# Side-chain requirements for a nanobody against YqjI

The site considered here on the bacterial transcriptional regulator YqjI poses a problem of mixed chemistry. Its largely helical surface sets a few hydrophobic side chains among lysines, glutamates and an arginine. A binder must therefore cover nonpolar atoms without cutting charged groups off from water or from a polar partner.

Target sequence: MISKDLIAASSRPLILSLLSKKESYGYEIIKNIQELSDSNIIWKDGMLYPVLKKLCENGLVESEWKTIDGRKRKYYKITALGLEALRTEKSQWKIVNTTLNNIWGCSLCSD

Starting nanobody: QVQLVESGGGLVQPGRSLRLSCAASGYPFDEYGMAWYRQAPGKQRELVASILIDGNTNYADSVKGRFTISRDNGKNTVYLQMNSLKPEDTAVYYCNVVLLDYWGQGTQVTVSS

Modelled complex:
Amino acid sequence: MISKDLIAASSRPLILSLLSKKESYGYEIIKNIQELSDSNIIWKDGMLYPVLKKLCENGLVESEWKTIDGRKRKYYKITALGLEALRTEKSQWKIVNTTLNNIWGCSLCSD
Amino acid sequence: QVQLVESGGGLVQPGRSLRLSCAASGYPFDEYGMAWYRQAPGKQRELVASILIDGNTNYADSVKGRFTISRDNGKNTVYLQMNSLKPEDTAVYYCNVVLLDYWGQGTQVTVSS
């Protein structure tokens, strides 16, 4: 289980990474992250939607209401600015991960 | 081993067209978006266009309406159709796998009288 602080810090790169593949809606984003993390990351609505709102306000993501199979959902898609922000996020996470690995003397001592 | 091979660059006069191709191999092409970047002498690399696996596209404002990105999943290839070329489009153009840090070698596009 991942701490609340780490969940909050990772939410932006996780959301942008999913949306760099295709557009998605809130429940699908939560479900995909839970599955990809083997249920170690379980987002609640109260955490996800403020982050999505901020991403939209900053121009990194756009939203559009769509009706698919009779279901009306708010879809989110990444913008060009969002793709550049994602590249920056990846670089920053790589720096943190590398620094930790240097201190630990192993690659997160897997297992 | 991931390989991205750009082609189609060259020297052209302003107002003419070029079509760039990027042949990709060594990864599941249809599971990732593709992008074109360019870098002019003395400038930072910039995103030109992207196409995601659902077909959604993004373009830099400076190329909107002139450039078109497309992909052919059957040929593992992404294209950049560049119309109405201007001297400011002169750059090395790089193909990139979105989300992954894989890049091609680049192809030079020069637009000059």

No measurements enter this account; every structure and outcome was predicted. Residues are numbered sequentially along each chain, not by an antibody scheme.

In the starting model, the binder's CDR2 lay against target residues Ser20 to Glu23 and Ile78 to Ala80. Leu99 of CDR3 rested on target Ser17, Lys21 and Leu86, while framework residues Tyr37, Leu47 and Trp103 met target Glu84, Ala80 and Arg87, respectively. All edits were made in the binder, and each mutant was compared with its parent, the best design up to that point.

## 1. Tyrosine in place of Leu52

The predicted interaction with the target suffered greatly with tyrosine in place of Leu52. The leucine, in CDR2, had rested against target Ser20, whereas the mutant could not be placed reliably. The larger ring may have been hard to accommodate in this parent, which was retained.

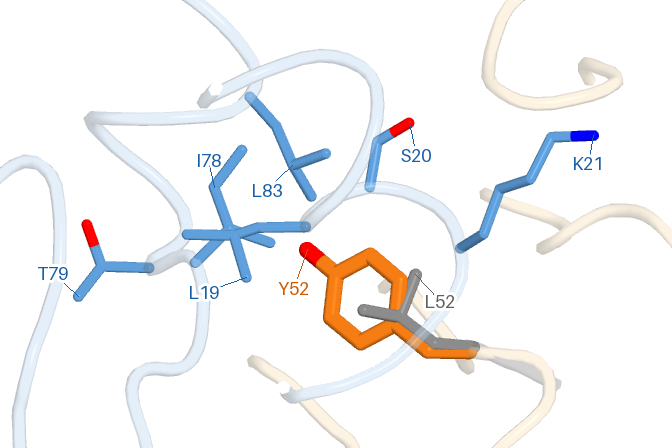
Tyrosine (orange) in place of Leu52 (gray), overlaid on the parent's pose, with target residues (blue) including Ser20, Lys21 and Ile78. In every panel, a dashed line is a polar contact in that particular model; only those that persist from model to model count as bonds in the text.

## 2. Aspartate in place of Glu31

The form with aspartate in place of Glu31 was predicted to grip the target about as tightly as the parent. This CDR1 residue went from grazing target Lys21 to hydrogen bonding with it through the binder's backbone. The shorter acid brought no evident advantage and was not kept.

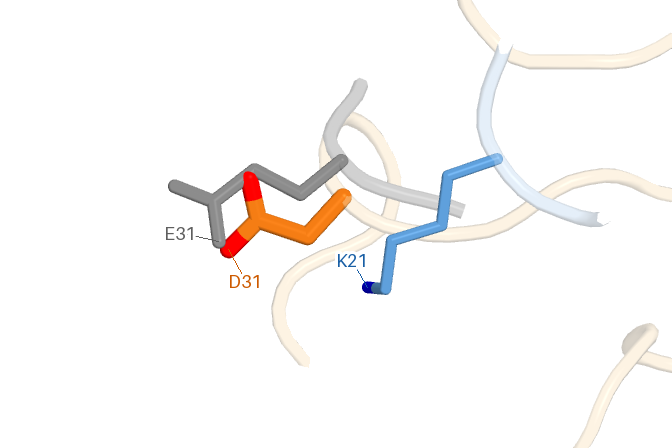
Aspartate in place of Glu31, beside target Lys21.

## 3. Aspartate in place of Ile53

Swapping in aspartate in place of Ile53 left a much weaker predicted binder. In CDR2, the isoleucine had lain against target Lys21 while their backbones shared a hydrogen bond. The mutant had no dependable pose and was discarded. An acid might seem a natural partner for lysine, but nonpolar contact with its hydrocarbon stem probably mattered more here.

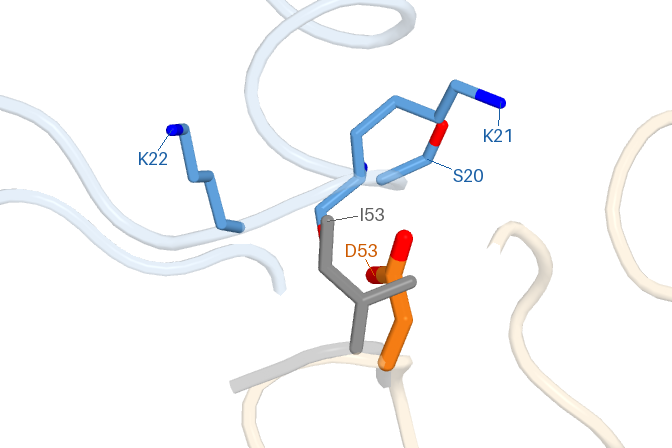
Aspartate in place of Ile53, with target Ser20, Lys21 and Lys22.

## 4. Alanine in place of Gly33

Alanine in place of Gly33 was expected to leave affinity essentially intact. The CDR1 glycine had made no lasting contact, while alanine brushed target Leu81 and Glu84 in a shifted pose. Binder Asn58 also lost its hydrogen bond to the backbone of target Ile78. The parent was retained.

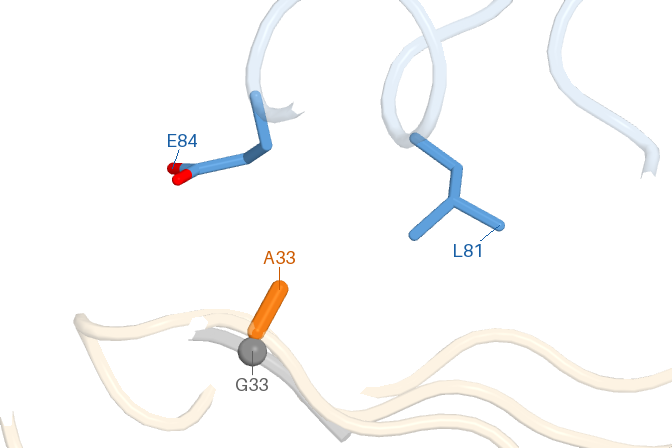
Alanine in place of Gly33 near target Leu81 and Glu84, with the parent overlaid on the new pose.

## 5. Edits at Leu52, Asn56 and Leu100

The mutant with histidine in place of Leu52, glutamate in place of Asn56 and glutamine in place of Leu100 was a far weaker predicted binder than the parent. Previously, Leu52 had leaned on target Ser20, Asn56 in CDR2 had skimmed target Glu23 and Lys77, and Leu100 in CDR3 had just reached target Lys90. No convincing complex emerged, and all three edits were dropped. Lost hydrophobic contact or repulsion from target Glu23 was plausible, but no single edit could be blamed.

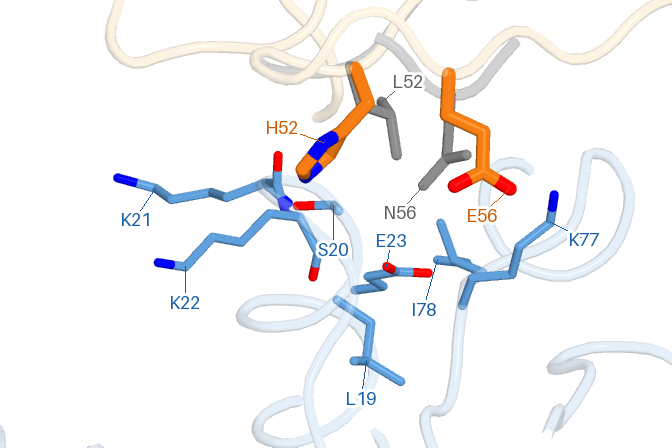
Histidine in place of Leu52 and glutamate in place of Asn56, overlaid on the parent's pose near target Ser20, Glu23 and Lys77.

## 6. Isoleucine in place of Val98

The modelled interaction benefited from isoleucine in place of Val98. The CDR3 valine had only grazed target Ser20 and Leu83, whereas isoleucine settled against Leu83. One extra carbon probably improved the hydrophobic fit while preserving the branched shape. This mutant became the parent.

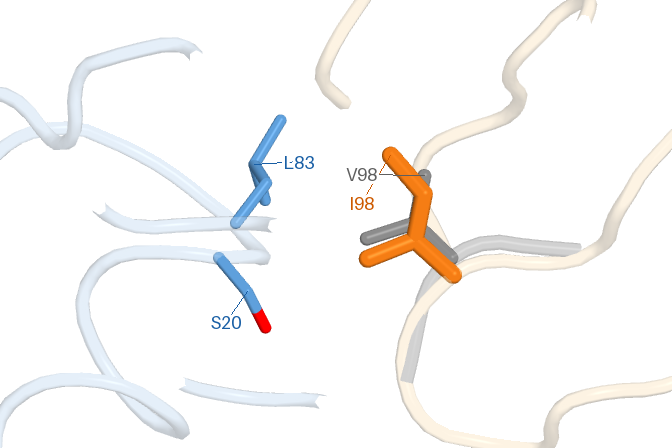
Isoleucine in place of Val98, with target Ser20 and Leu83.

## 7. Tyrosine in place of Leu52, with Ile98 present

The form with tyrosine in place of Leu52 was predicted to grip the target far less tightly than the new parent. Leucine had contacted both target Ser20 and Lys21, and its replacement again left the pose uncertain. Ile98 evidently did not make the ring acceptable, and leucine stayed.

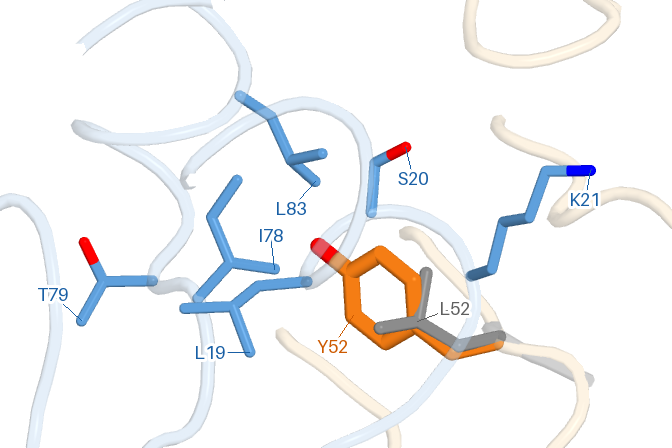
Tyrosine in place of Leu52, overlaid on the parent's pose near target Ser20, Lys21 and Ile78.

## 8. Leucine in place of Gly55

Introducing leucine in place of Gly55 made the nanobody a stronger predicted binder. Neither residue at this CDR2 position made steady contact with the target. Elsewhere, binder Tyr37 gained a hydrogen bond to target Arg87, and binder Asn58 lost contact with target Ala80. Replacing a flexible glycine may have restrained the loop, but local contacts did not explain the gain. Leu55 was carried forward with Ile98.

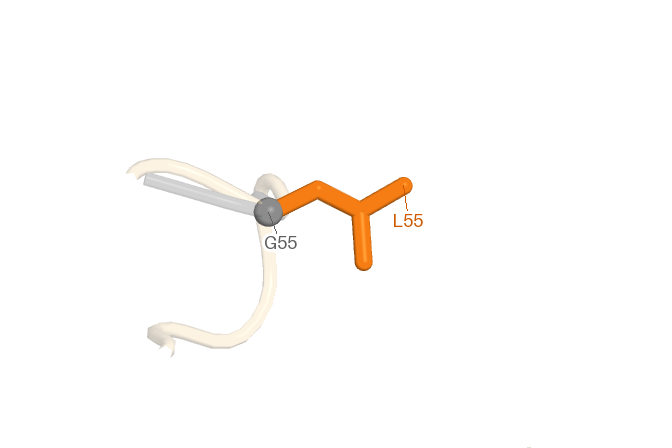
Leucine in place of Gly55, with no target residue near enough to be drawn.

## 9. Alanine in place of Gly33, with Leu55 and Ile98 present

Alanine in place of Gly33 was expected to lower affinity in this parent. Both residues made only glancing contact with target Ser20. Binder Asn96 gained a hydrogen bond to target Arg87, but binder Tyr32 no longer lay against target Lys21. The methyl group, tolerated earlier, may here have disturbed its CDR1 neighbour, and glycine was kept.

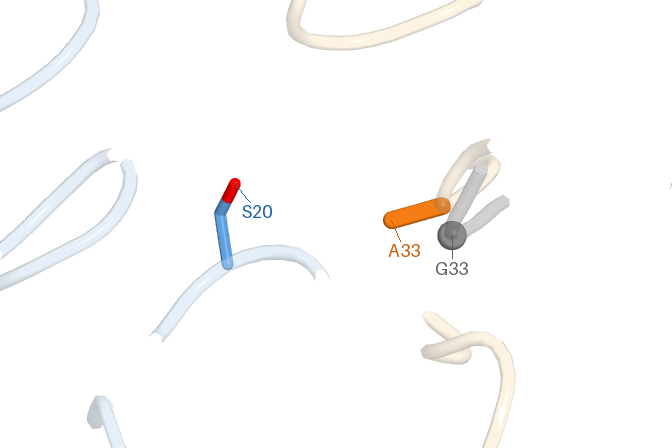
Alanine in place of Gly33, beside target Ser20.

## 10. Aspartate in place of Ile53, with Leu55 and Ile98 present

The mutant with aspartate in place of Ile53 was computed to be a far weaker binder than the parent. Isoleucine had still supplied packing and a backbone hydrogen bond at target Lys21, and aspartate again gave no trustworthy pose. The repetition supported a nonpolar role for Ile53, which was retained.

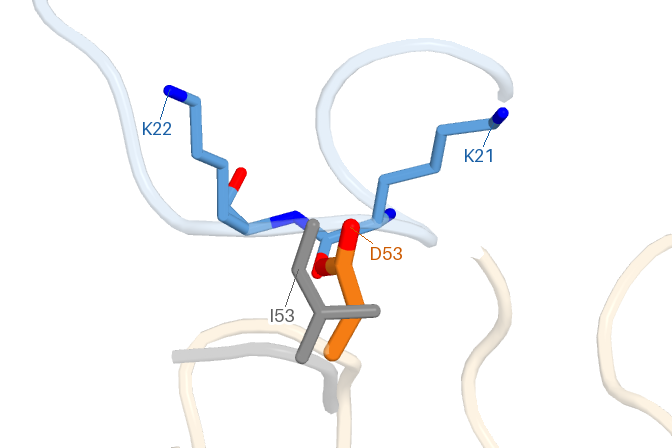
Aspartate in place of Ile53, overlaid on the parent's pose beside target Lys21 and Lys22.

## 11. Tyrosine in place of Leu52, with Leu55 and Ile98 present

The predicted interaction was essentially unaffected by tyrosine in place of Leu52. The ring preserved leucine's contacts with target Ser20 and Lys21 and also reached Ile78. Binder Asn58 exchanged contact with target Thr79 for a hydrogen bond to target Lys77, and binder Asp101 met target Arg87. The edit was not adopted. This mutant differed from the seventh only by Leu55, which suggested that the altered loop helped accommodate the ring.

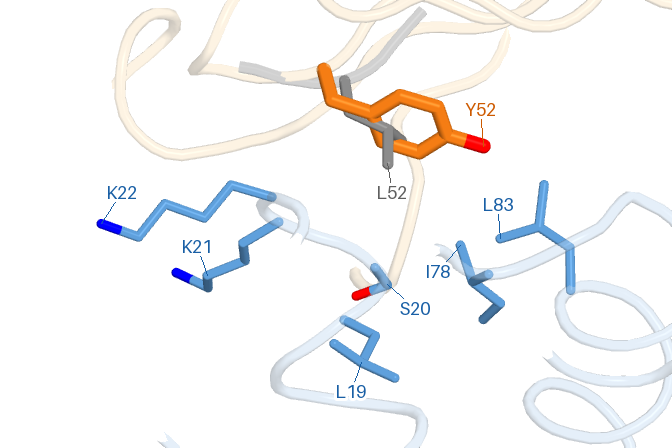
Tyrosine in place of Leu52, among target residues including Ser20, Lys21 and Ile78.

## 12. Aspartate in place of Ser50

The form with aspartate in place of Ser50 was modelled as gripping the target much less tightly. The CDR2 serine had scarcely reached target Leu83, whereas aspartate pressed against it. Binder Asn56 gained a hydrogen bond to target Glu23, while binder Tyr32 lost contact with target Lys21. Stripping water from a carboxylate beside a leucine probably cost more than the new contacts returned, and the edit was discarded.

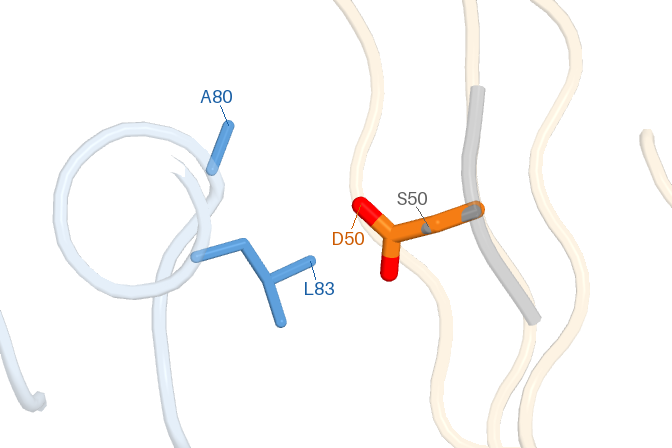
Aspartate in place of Ser50, with target Ala80 and Leu83.

## 13. Edits at Glu31, Gly33 and Leu52

Combining aspartate in place of Glu31, alanine in place of Gly33 and tyrosine in place of Leu52 left a far weaker predicted binder. The original residues had engaged target Ser20 and Lys21 between them, but the mutant could not be positioned with confidence and was dropped. Only alanine had been harmful on its own in this parent, and less severely, so the edits may have interfered with one another.

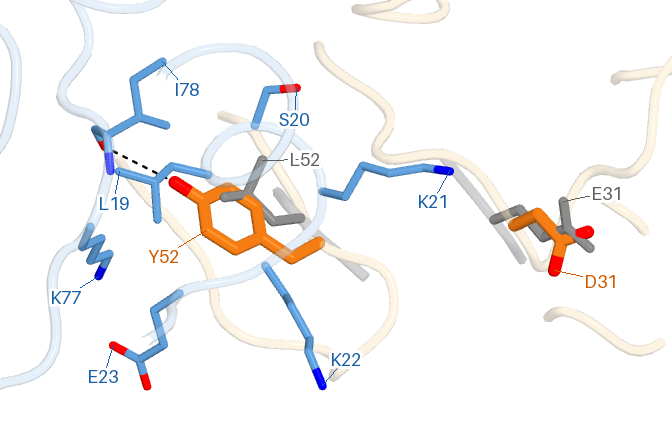
Tyrosine in place of Leu52 and aspartate in place of Glu31, with target residues including Ser20, Lys21 and Ile78.

## 14. Valine in place of Gly33

Valine in place of Gly33 was expected to lower affinity sharply. Glycine had lightly touched target Ser20, and the mutant yielded no reliable arrangement. Together with the neutral or unfavorable alanine results, this suggested little room for a side chain here. The parent stood.

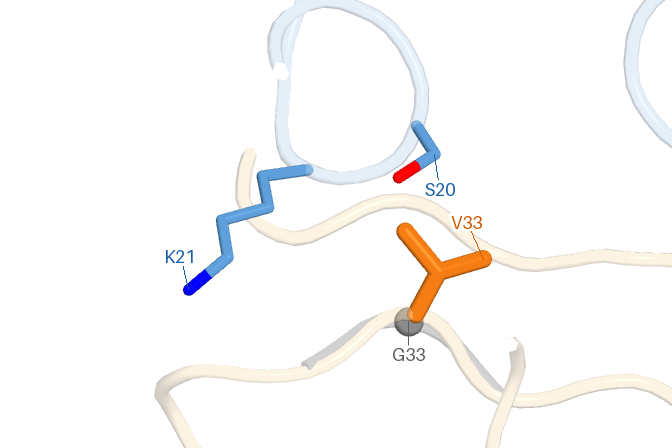
Valine in place of Gly33, overlaid on the parent's pose near target Ser20 and Lys21.

## 15. Lysine in place of Asn58

The mutant with lysine in place of Asn58 was a much weaker predicted binder than the parent. The CDR2 asparagine had hydrogen bonded to the backbone of target Ile78 and rested on Thr79. With lysine the pose was unresolved, and the edit was rejected. The longer chain probably could not reproduce that bond, and may have brought positive charge near target Lys77.

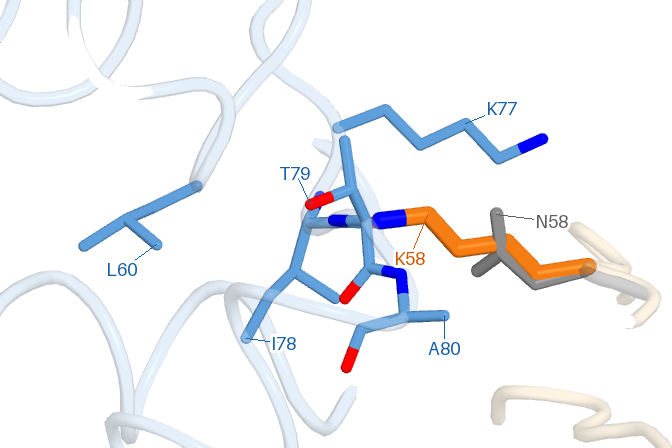
Lysine in place of Asn58, overlaid on the parent's pose near target Lys77, Ile78, Thr79 and Ala80.

## 16. Edits at Pro28, Glu31 and Leu52

With asparagine in place of Pro28, aspartate in place of Glu31 and tyrosine in place of Leu52, the predicted interaction benefited. Position 28 in CDR1 made no stable target contact before or after. Asp31 kept the backbone hydrogen bond that Glu31 made to target Lys21 in this parent, and Tyr52 added target Ile78 to the contacts with Ser20 and Lys21.

Elsewhere, binder Asn58 left target Thr79 and bonded to target Lys77. Binder Asn96 gained a hydrogen bond to target Arg87, although binder Arg45 brought a like charge near that residue. Asp31 and Tyr52 had never helped singly and Asn28 was never tried alone, so the gain could be assigned only to the combination. All three were kept.

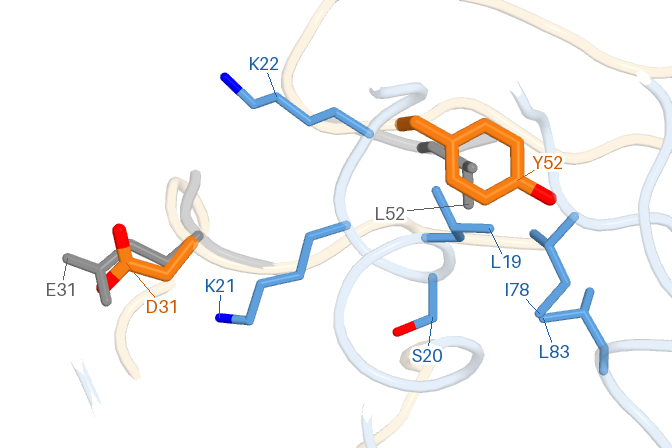
Tyrosine in place of Leu52 and aspartate in place of Glu31, with target residues including Ser20, Lys21, Ile78 and Leu83.

## What the predictions favor

The last mutant was the best overall, carrying Asn28, Asp31, Tyr52, Leu55 and Ile98. It was predicted to bind far better than the starting nanobody, although confidence in its interface was only moderate.

Final sequence: QVQLVESGGGLVQPGRSLRLSCAASGYNFDDYGMAWYRQAPGKQRELVASIYIDLNTNYADSVKGRFTISRDNGKNTVYLQMNSLKPEDTAVYYCNVILLDYWGQGTQVTVSS

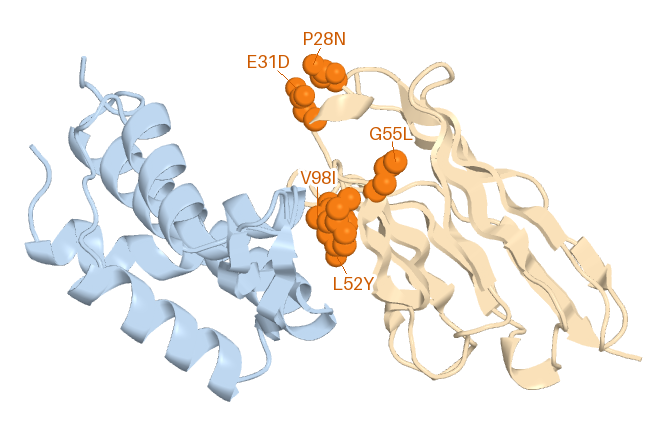
The final complex, with the target pale blue, the binder pale orange and side chains that differ from the start as orange spheres.

The predictions favor a binder that surrounds target Ser20 and Lys21 with nonpolar surface, supplied by Tyr32, Ile53 and leucine or tyrosine at position 52, and secured by backbone hydrogen bonds from positions 31 and 53. Tyr52 was tolerated only with Leu55 present, and featured in a gain only alongside other edits. In CDR3 they favor branched hydrophobic residues: Ile98, which first met target Leu83 and finally lay on Ser20, and Leu99, against target Ser17 and Leu86.

Polar partners suit the surrounding surface. In the final model, binder Asn58 bonded to target Lys77 and the Ile78 backbone, binder Asp54 and Asn56 bonded to target Glu23, and binder Arg45 formed a salt bridge with target Glu84. Binder Tyr37, Asn96, Asp101 and Trp103 gathered around target Arg87. Of these positions, only 58 was edited alone.

The predictions argue against acids at binder positions 50 and 53, lysine at 58, and enlarging Gly33. Although this site is rich in charge, they favor keeping new charges out of its closely packed regions.